The target is a PhoH-like protein, or possibly one domain of it: MTQERIDLANKFVDLILPRLVTQHADAISTNLDGLRLMLNRTDDPRIRADLEASANKLEKFLQVDTQEALHKIMVEGFSKEFTVKELKELIHQEEMNIRVQAVASSMEAAIEKLLQ

The starting binder is an antibody Fv, numbered sequentially along each chain: VH: EVQLQESGPSLVKPSQTLSLTCSVTGDSVTSGSWSWIRKFPGNKLEYMGYISFGGRSRYHPSLKSRISITRDTSKNQYYLQLNSVTTEDTATYYCARAQLDYWGQGTSVTVSS VL: DIVLTQSPATLSVTPGDSVSLSCRASQSISSRLHWYQQKSHESPRLLIKYATTLESGIPSRFSGSGSGTDFTLSINSVETEDFGMYFCQQSVGLLLTFGGGTKLEIK

Structure prediction before any mutation:
Amino acid sequence: MTQERIDLANKFVDLILPRLVTQHADAISTNLDGLRLMLNRTDDPRIRADLEASANKLEKFLQVDTQEALHKIMVEGFSKEFTVKELKELIHQEEMNIRVQAVASSMEAAIEKLLQ
Amino acid sequence: EVQLQESGPSLVKPSQTLSLTCSVTGDSVTSGSWSWIRKFPGNKLEYMGYISFGGRSRYHPSLKSRISITRDTSKNQYYLQLNSVTTEDTATYYCARAQLDYWGQGTSVTVSS
Amino acid sequence: DIVLTQSPATLSVTPGDSVSLSCRASQSISSRLHWYQQKSHESPRLLIKYATTLESGIPSRFSGSGSGTDFTLSINSVETEDFGMYFCQQSVGLLLTFGGGTKLEIK
């Protein structure tokens, strides 16, 4: 595996991982809110212990170490699966997708303002 | 129990490089991610960056051109290097575990002629 | 970057008063907001994680509320040991950010 493939895989993962992490983090935060609400309503020590253990696992997924572990796993996967040429194409496609999404977000904001 | 201790100079001249060491005990620098934070006069905190368990570093964009965070796994230490300092880099510098549950005591650094 | 704005910058109170400190995020951060206390000559200490969860060992007079963009740290009946700086911190991105801080001082 060449250093160029690893460097390109890092660049590609840096482009896609923040979006994926945000989606997972939002879902996990919602589940944590639910677990915390259940903890406020439960006095049974065994149920509380189970809920706290579940909350701790979800909190760990939100930590930097978990996000860095995911980054490493994805870099290894993409650098193994794809050639230099394919990685450059993936990067280009994602850069264009990000630009399309930025325009769509700007248009949504403008439309929202017009409909006020 | 995880303990962190900053060490390094308390006075640095403008344009020089600030070099700080964080010594970690009770945990391995390879088992977590480790950060540098600074507190300016006026009590403003800035997260400067971190080095991950795998040795990858990430930096605050405003510092990217002059910051380096590295480690020495055999000494269980990690390091801050900040190049081309100005008086605006005068601050208390903290090392901390990335989830910010364990902090060093802080080391005061003054940048002055 | 996600900007956290804390208010007020300074809050002068008498022990026994109840107070609220505000933190506002420039965009929604769901519940990924944490509160720290820093007393003179000490390192910051985590008080509340994920907006509302009290860290182990923190007195129950501390509580947190809010979600999205508006967050509040409340201290019910301030004690003399509570004076110092309070910071909010977000954990949405890998590069964390802090609010500007609120100084809680004796009147």
């Amino acid at each position: 595996m060449t250093q160029e493939r690893i460097d390109l895989a890092n660049k590609f993962v840096d482009l896609i991982l923040p979006r994926l992490v945000t989606q997972h983090a939002d879902a996990i935060s919602t589940n944590l809110d639910g677990l915390r609400l259940m903890l406020n309503r439960t006095d049974d020590p065994r149920i509380r212990a189970d809920l706290e253990a579940s909350a701790n696992k979800l909190e760990k997924f939100l930590q930097v170490d978990t996000q860095e572990a995911l980054h490493k796993i994805m870099v290894e996967g993409f650098s193994k699966e794809f050639t230099v040429k394919e990685l450059k194409e993936l990067i280009h496609q994602e850069e264009m997708n990000i630009r399309v999404q930025a325009v769509a977000s700007s248009m949504e904001a403008a439309i929202e303002k017009l409909l006020q | 129990e995880v303990q962190l201790q900053e060490s390094g100079p308390s006075l640095v001249k403008p344009s020089q490089t600030l070099s700080l060491t964080c010594s970690v005990t009770g945990d391995s620098v390879t088992s977590g991610s480790w950060s540098w934070i600074r507190k300016f006069p006026g009590n403003k905190l800035e997260y400067m960056g971190y080095i991950s368990f795998g040795g990858r570093s990430r930096y605050h964009p405003s510092l990217k051109s002059r910051i380096s965070i590295t480690r020495d796994t055999s000494k269980n230490q990690y390091y801050l290097q900040l190049n081309s300092v100005t008086t605006e880099d005068t601050a208390t510098y903290y090392c901390a575990r990335a989830q910010l549950d364990y902090w060093g005591q802080g080391t005061s650094v003054t940048v002055s002629s | 970057d996600i900007v956290l704005t804390q208010s007020p910058a300074t809050l002068s109170v008498t022990p026994g008063d109840s107070v609220s400190l505000s933190c506002r995020a420039s965009q929604s951060i769901s519940s990924r907001l944490h509160w720290y206390q820093q007393k003179s000559h000490e390192s910051p200490r985590l008080l509340i994680k994920y907006a509302t969860t009290l860290e182990s060992g923190i007195p129950s007079r501390f509580s947190g509320s809010g979600s999205g963009t508006d967050f509040t740290l409340s201290i019910n009946s301030v004690e003399t040991e509570d004076f110092g700086m309070y910071f909010c911190q977000q954990s949405v991105g890998l590069l964390l950010t802090f609010g500007g801080g609120t100084k809680l001082e004796i009147k």

The site is mostly helical and rich in acidic residues. The heavy-chain loops cover the target's stretch from Gln63 to His71 and reach its Asp14, while the light chain meets target residues including Asp26, Asp33, Arg36 and Glu59. All structures and binding effects described here come from computation, not experiment.

The first variant changes heavy-chain serine 31 to lysine and phenylalanine 53 to tyrosine, and light-chain serine 31 to tyrosine and arginine 32 to asparagine. Its predicted binding is weaker than that of the starting design. No reliable pose emerges, but light-chain Ser31 had hydrogen-bonded to target Asp33 and Arg32 had formed a salt bridge with target Asp26, so disturbing these polar pairs may contribute.

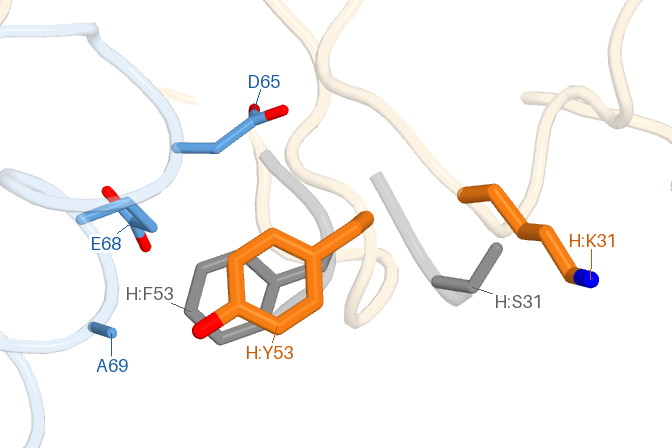
Heavy-chain phenylalanine 53 to tyrosine and serine 31 to lysine near target Asp65, Glu68 and Ala69, with old side chains gray, new ones orange and target residues blue. Each close-up shows one of several predicted models, with close polar atoms joined by dashes; the discussion ignores those that don't recur across predictions.

Once heavy-chain glutamine 99 to aspartate and light-chain serine 30 to valine are introduced, the modelled interaction strengthens. Asp99 keeps the contact with target Gln63 and adds packing on Val64 and a hydrogen bond to its backbone. Val30 lies against target Asp26 and Ser29, where serine only grazed Ser29. Either closer fit could explain the gain, and both substitutions are carried forward.

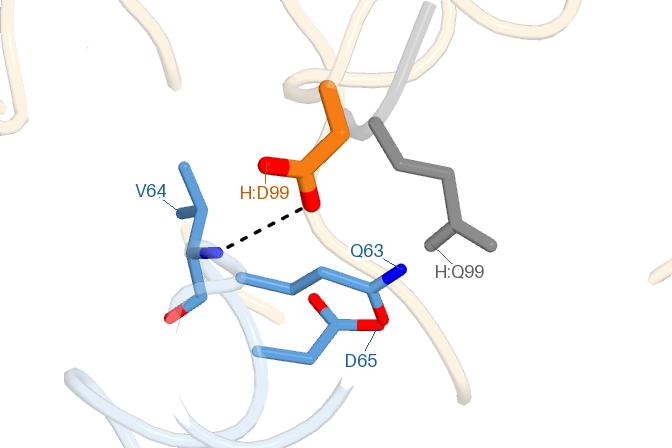
Heavy-chain glutamine 99 to aspartate beside target Gln63, Val64 and Asp65.

If heavy-chain serine 33 to alanine and serine 52 to tryptophan are combined with light-chain lysine 49 to histidine and leucine 94 to tyrosine, predicted binding is far poorer. The complex cannot be placed with confidence. Alanine lacks the hydroxyl that bonded to target Asp65, histidine is a poor substitute in the salt bridge to target Glu59, and the larger rings may crowd the interface.

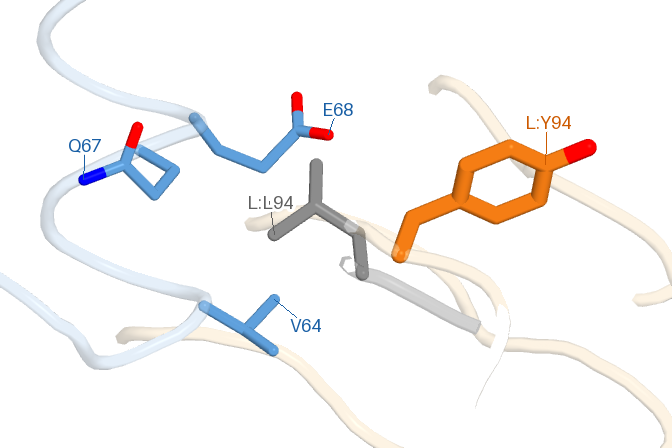
Light-chain leucine 94 to tyrosine, overlaid on the earlier pose, with target Val64, Gln67 and Glu68.

The next variant changes only light-chain valine 92 to arginine, and its computed binding is stronger than that of the best design so far. Valine made no lasting contact, whereas the long, positive arginine forms a salt bridge with target Asp26. This apparently outweighs the loss of packing between light-chain Leu94 and target Val64, and Arg92 stays.

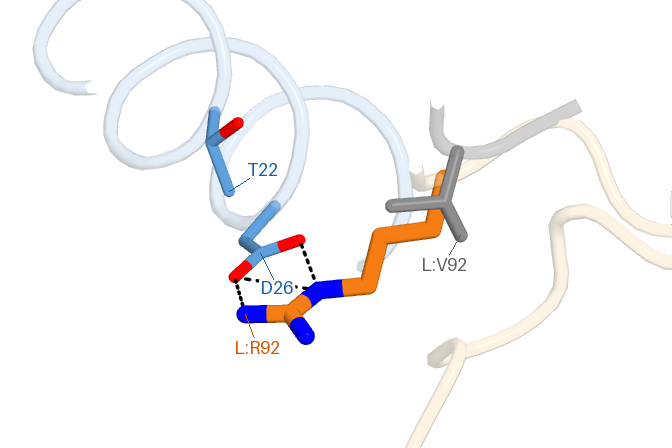
Light-chain valine 92 to arginine near target Thr22 and Asp26.

With heavy-chain alanine 98 changed to glutamine, the predicted interaction weakens greatly. Alanine's methyl group rested on target Val64, and the variant has no dependable pose. A longer, polar side chain probably fits badly against this hydrophobic spot.

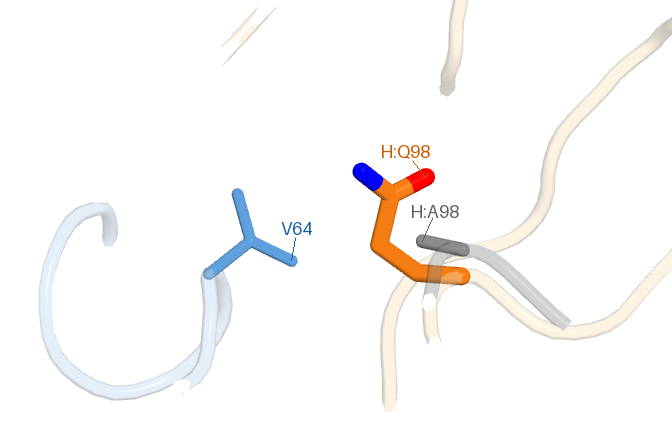
Heavy-chain alanine 98 to glutamine beside target Val64.

If heavy-chain serine 52 becomes threonine, phenylalanine 53 tyrosine and alanine 98 valine, while light-chain leucine 94 becomes glutamate, binding is expected to be poorer. Thr52 gains a hydrogen bond to target Glu68, Tyr53 bonds to the backbone of target Asp65 and Ala69, and Val98 still touches target Val64. However, heavy-chain Ser33 loses its backbone bond to Asp65, heavy-chain Tyr50 lets go of Glu68, and Glu94 finds no partner. New hydrogen bonds may not pay when established ones are displaced.

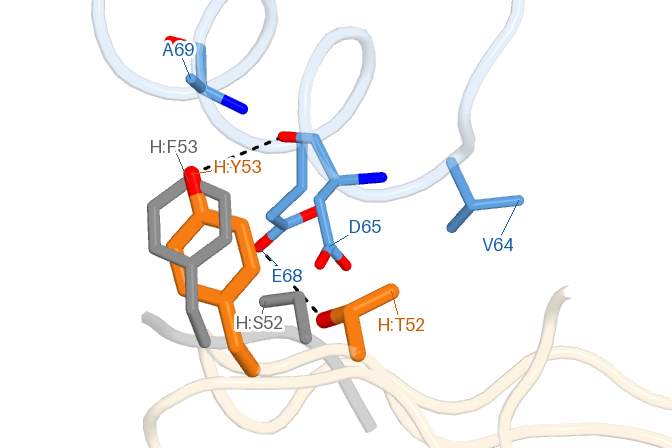
Heavy-chain phenylalanine 53 to tyrosine and serine 52 to threonine with target Val64, Asp65, Glu68 and Ala69.

Another variant takes heavy-chain serine 52 to alanine and glycine 54 to serine, and light-chain threonine 53 to serine and leucine 96 to phenylalanine. Its modelled binding is stronger than that of the best design so far. Ala52 preserves the packing on target Glu68, Ser53 preserves the hydrogen bond to target Arg36, and Ser54 makes no steady contact. Phe96 newly reaches target Val64, a plausible but unisolated source of the gain. Meanwhile, heavy-chain Arg56 adds a hydrogen bond to target His71, and heavy-chain Arg58 releases target Asp14. All four substitutions are kept.

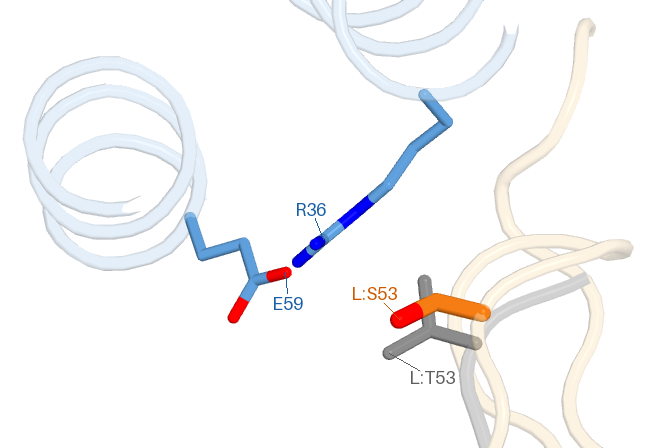
Light-chain threonine 53 to serine near target Arg36 and Glu59.

Once the heavy chain takes serine 33 to asparagine, phenylalanine 53 to methionine, alanine 98 to valine and aspartate 99 to glycine, the computed interaction weakens sharply. Asn33 still bonds to target Asp65, but the backbone bond is gone. Met53 merely brushes Asp65, where the flat ring also covered target Glu68 and Ala69. Val98 stays on target Val64, but Gly99 gives up all of aspartate's contacts, and heavy-chain Arg56 loses its salt bridge to Glu68. These losses probably add up.

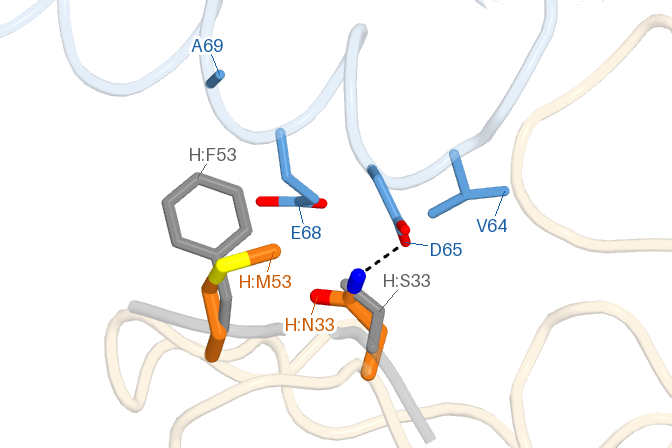
Heavy-chain serine 33 to asparagine and phenylalanine 53 to methionine with target Val64, Asp65, Glu68 and Ala69.

If heavy-chain glycine 32 to arginine and light-chain serine 53 to leucine are made, binding is predicted to be comparable. Arg32 forms a salt bridge with target Asp65, but Leu53 cannot hydrogen-bond to target Arg36 and only skims target Leu32. Gain and loss may cancel, and neither substitution is retained from this variant.

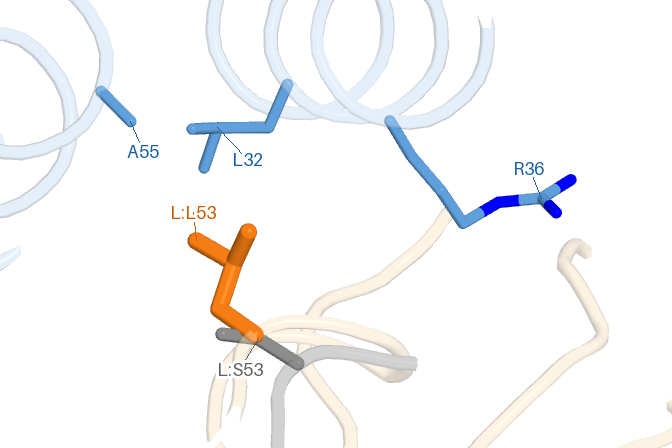
Light-chain serine 53 to leucine near target Leu32, Arg36 and Ala55.

For heavy-chain glycine 32 to serine with light-chain leucine 94 to isoleucine, computed binding is on par with that of the best design so far, which stays unchanged. Ser32, like glycine, hardly reaches target Asp65. Ile94 drops leucine's packing on target Gln67, suggesting that this contact matters little.

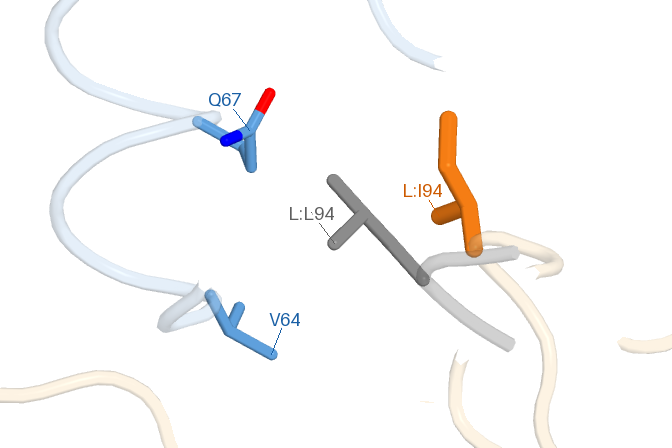
Light-chain leucine 94 to isoleucine near target Val64 and Gln67.

Once heavy-chain alanine 98 to phenylalanine and light-chain serine 53 to tyrosine are introduced, the predicted interaction weakens greatly. No trustworthy pose is found. Rings replace small residues facing target Val64 and Arg36, so crowding at either is plausible. The earlier glutamine result points toward limited room at position 98.

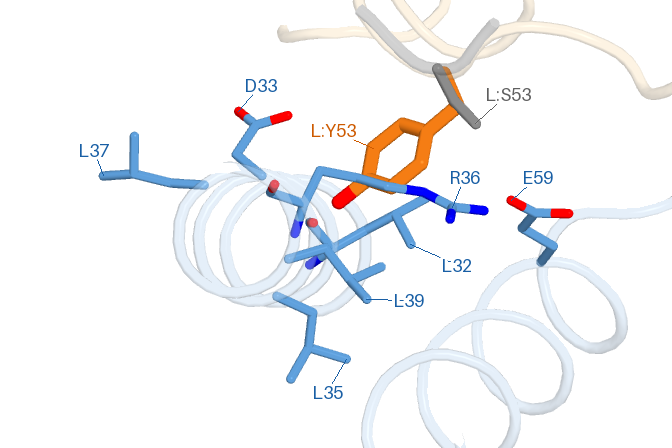
Light-chain serine 53 to tyrosine, overlaid on the earlier pose, with target residues including Leu32, Asp33, Arg36 and Glu59.

If heavy-chain serine 33 to asparagine is made alone, binding is expected to be far poorer. Serine held target Asp65 through both side chain and backbone, and the variant yields no convincing pose. Asparagine can also form hydrogen bonds, so serine's small size and geometry probably matter as much as its polarity.

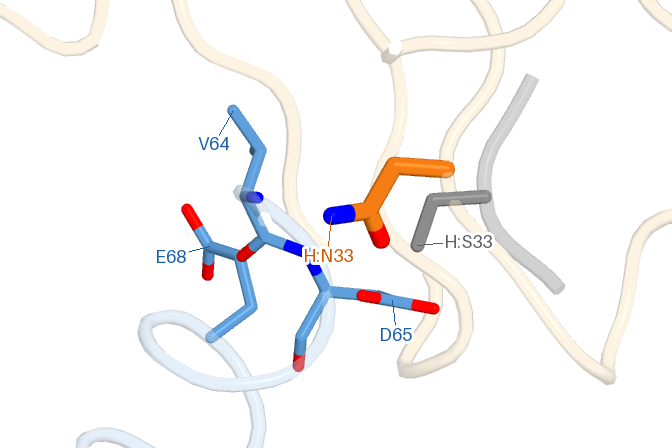
Heavy-chain serine 33 to asparagine with target Val64, Asp65 and Glu68.

The variant pairing heavy-chain arginine 56 to lysine with light-chain arginine 32 to methionine has weaker predicted binding than the best design so far. Lys56 keeps the salt bridge to target Asp14 and the packing on His71, but loses the bridge to Glu68 and the hydrogen bond to His71. Arginine's broad guanidinium group seems better at serving several partners. Met32 lies against target Ala25, Ser29 and Leu62, but loses the hydrogen bond that arginine by now makes to the Leu62 backbone. New contacts from heavy-chain Arg58 apparently do not compensate.

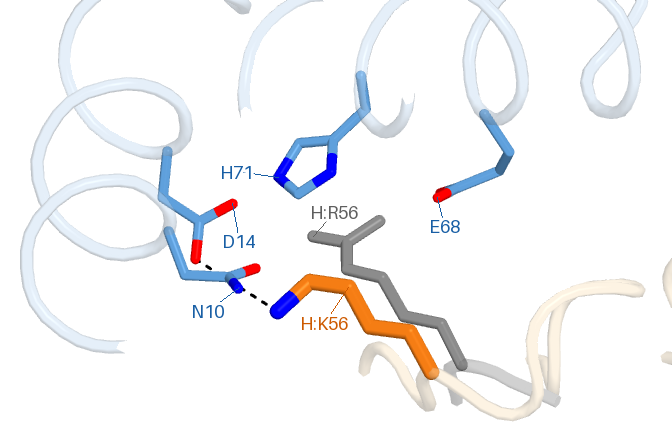
Heavy-chain arginine 56 to lysine among target Asn10, Asp14, Glu68 and His71.

With heavy-chain glycine 32 to valine, tyrosine 50 to glutamate and arginine 56 to threonine, plus light-chain serine 53 to glutamine, the modelled interaction weakens severely. The pose is unresolved. Tyr50 had packed on target Val64 and hydrogen-bonded to Glu68. Placing a negative charge there while removing Arg56's positive one probably sets up repulsion.

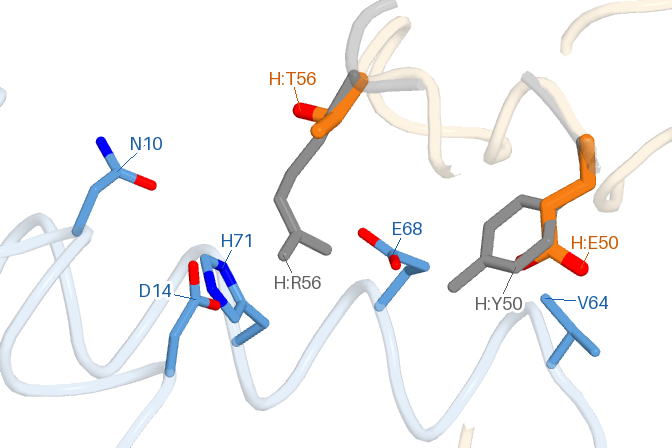
Heavy-chain arginine 56 to threonine and tyrosine 50 to glutamate, overlaid on the earlier pose, with target Asn10, Asp14, Val64, Glu68 and His71.

If heavy-chain tyrosine 50 to isoleucine and arginine 58 to glycine join light-chain lysine 49 to proline and tyrosine 50 to glutamine, predicted binding is far poorer. Again no pose is reliable. The variant removes the heavy-chain ring on target Val64 and Glu68, the light-chain ring on target Leu32, Glu59 and Leu62, and the salt bridge to Glu59. Proline may also distort the framework.

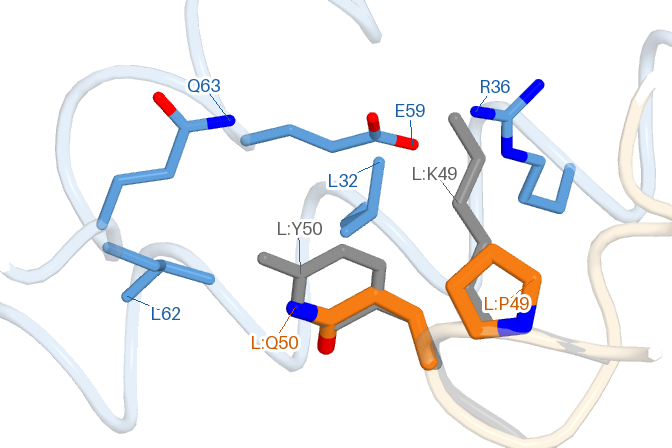
Light-chain tyrosine 50 to glutamine and lysine 49 to proline, overlaid on the earlier pose, with target Leu32, Arg36, Glu59, Leu62 and Gln63.

A further variant changes heavy-chain glycine 32 to arginine, serine 57 to leucine and arginine 58 to asparagine, and light-chain threonine 52 to serine. Its computed binding is stronger than that of the best design so far. Heavy-chain Arg32 again bridges to target Asp65, this time with light-chain Ser53 left in place, while the other new residues make little or no contact. Heavy-chain Ser54 now meets target Lys72, and light-chain Arg32 loses its bond to the target's Leu62 backbone. The salt bridge is a likely contributor, though untested alone, and all four substitutions are kept.

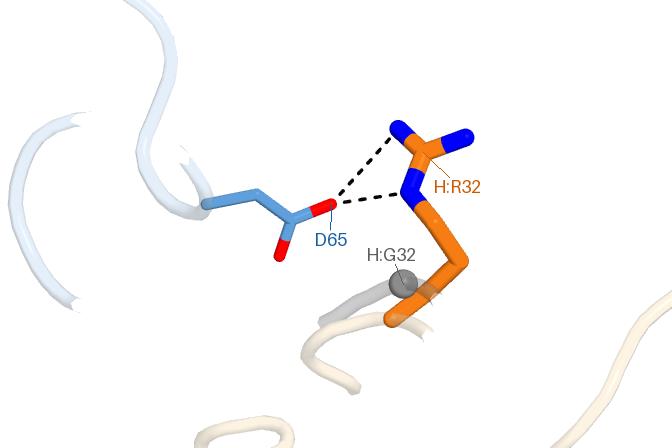
Heavy-chain glycine 32 to arginine beside target Asp65.

This last variant is the best overall, predicted to bind far better than the starting design, with moderate confidence in its interface: VH: EVQLQESGPSLVKPSQTLSLTCSVTGDSVTSRSWSWIRKFPGNKLEYMGYIAFSGRLNYHPSLKSRISITRDTSKNQYYLQLNSVTTEDTATYYCARADLDYWGQGTSVTVSS VL: DIVLTQSPATLSVTPGDSVSLSCRASQSIVSRLHWYQQKSHESPRLLIKYASSLESGIPSRFSGSGSGTDFTLSINSVETEDFGMYFCQQSRGLLFTFGGGTKLEIK

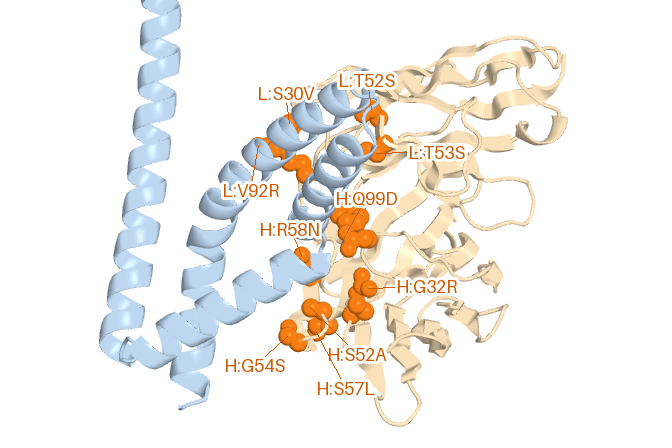
The final complex, with the target pale blue, the binder pale orange and side chains that differ from the start as orange spheres.

The predictions favor positive side chains facing this target's acids: heavy-chain Arg32 at Asp65, heavy-chain Arg56 at Asp14 and Glu68, light-chain Arg92 at Asp26, and light-chain Lys49 at Glu59. Of these, only Arg92 is tested alone. They favor aromatic packing from heavy-chain Tyr50 and Phe53 and light-chain Tyr50, small side chains at heavy-chain Ser33 and Ala98, a hydroxyl at light-chain position 53 for target Arg36, and heavy-chain Asp99 at the target's Val64 backbone. They argue against enlarging heavy-chain positions 33 and 98, stripping away the aromatic rings, placing negative charge beside target Glu68, and adding hydrogen bonds at the expense of existing ones.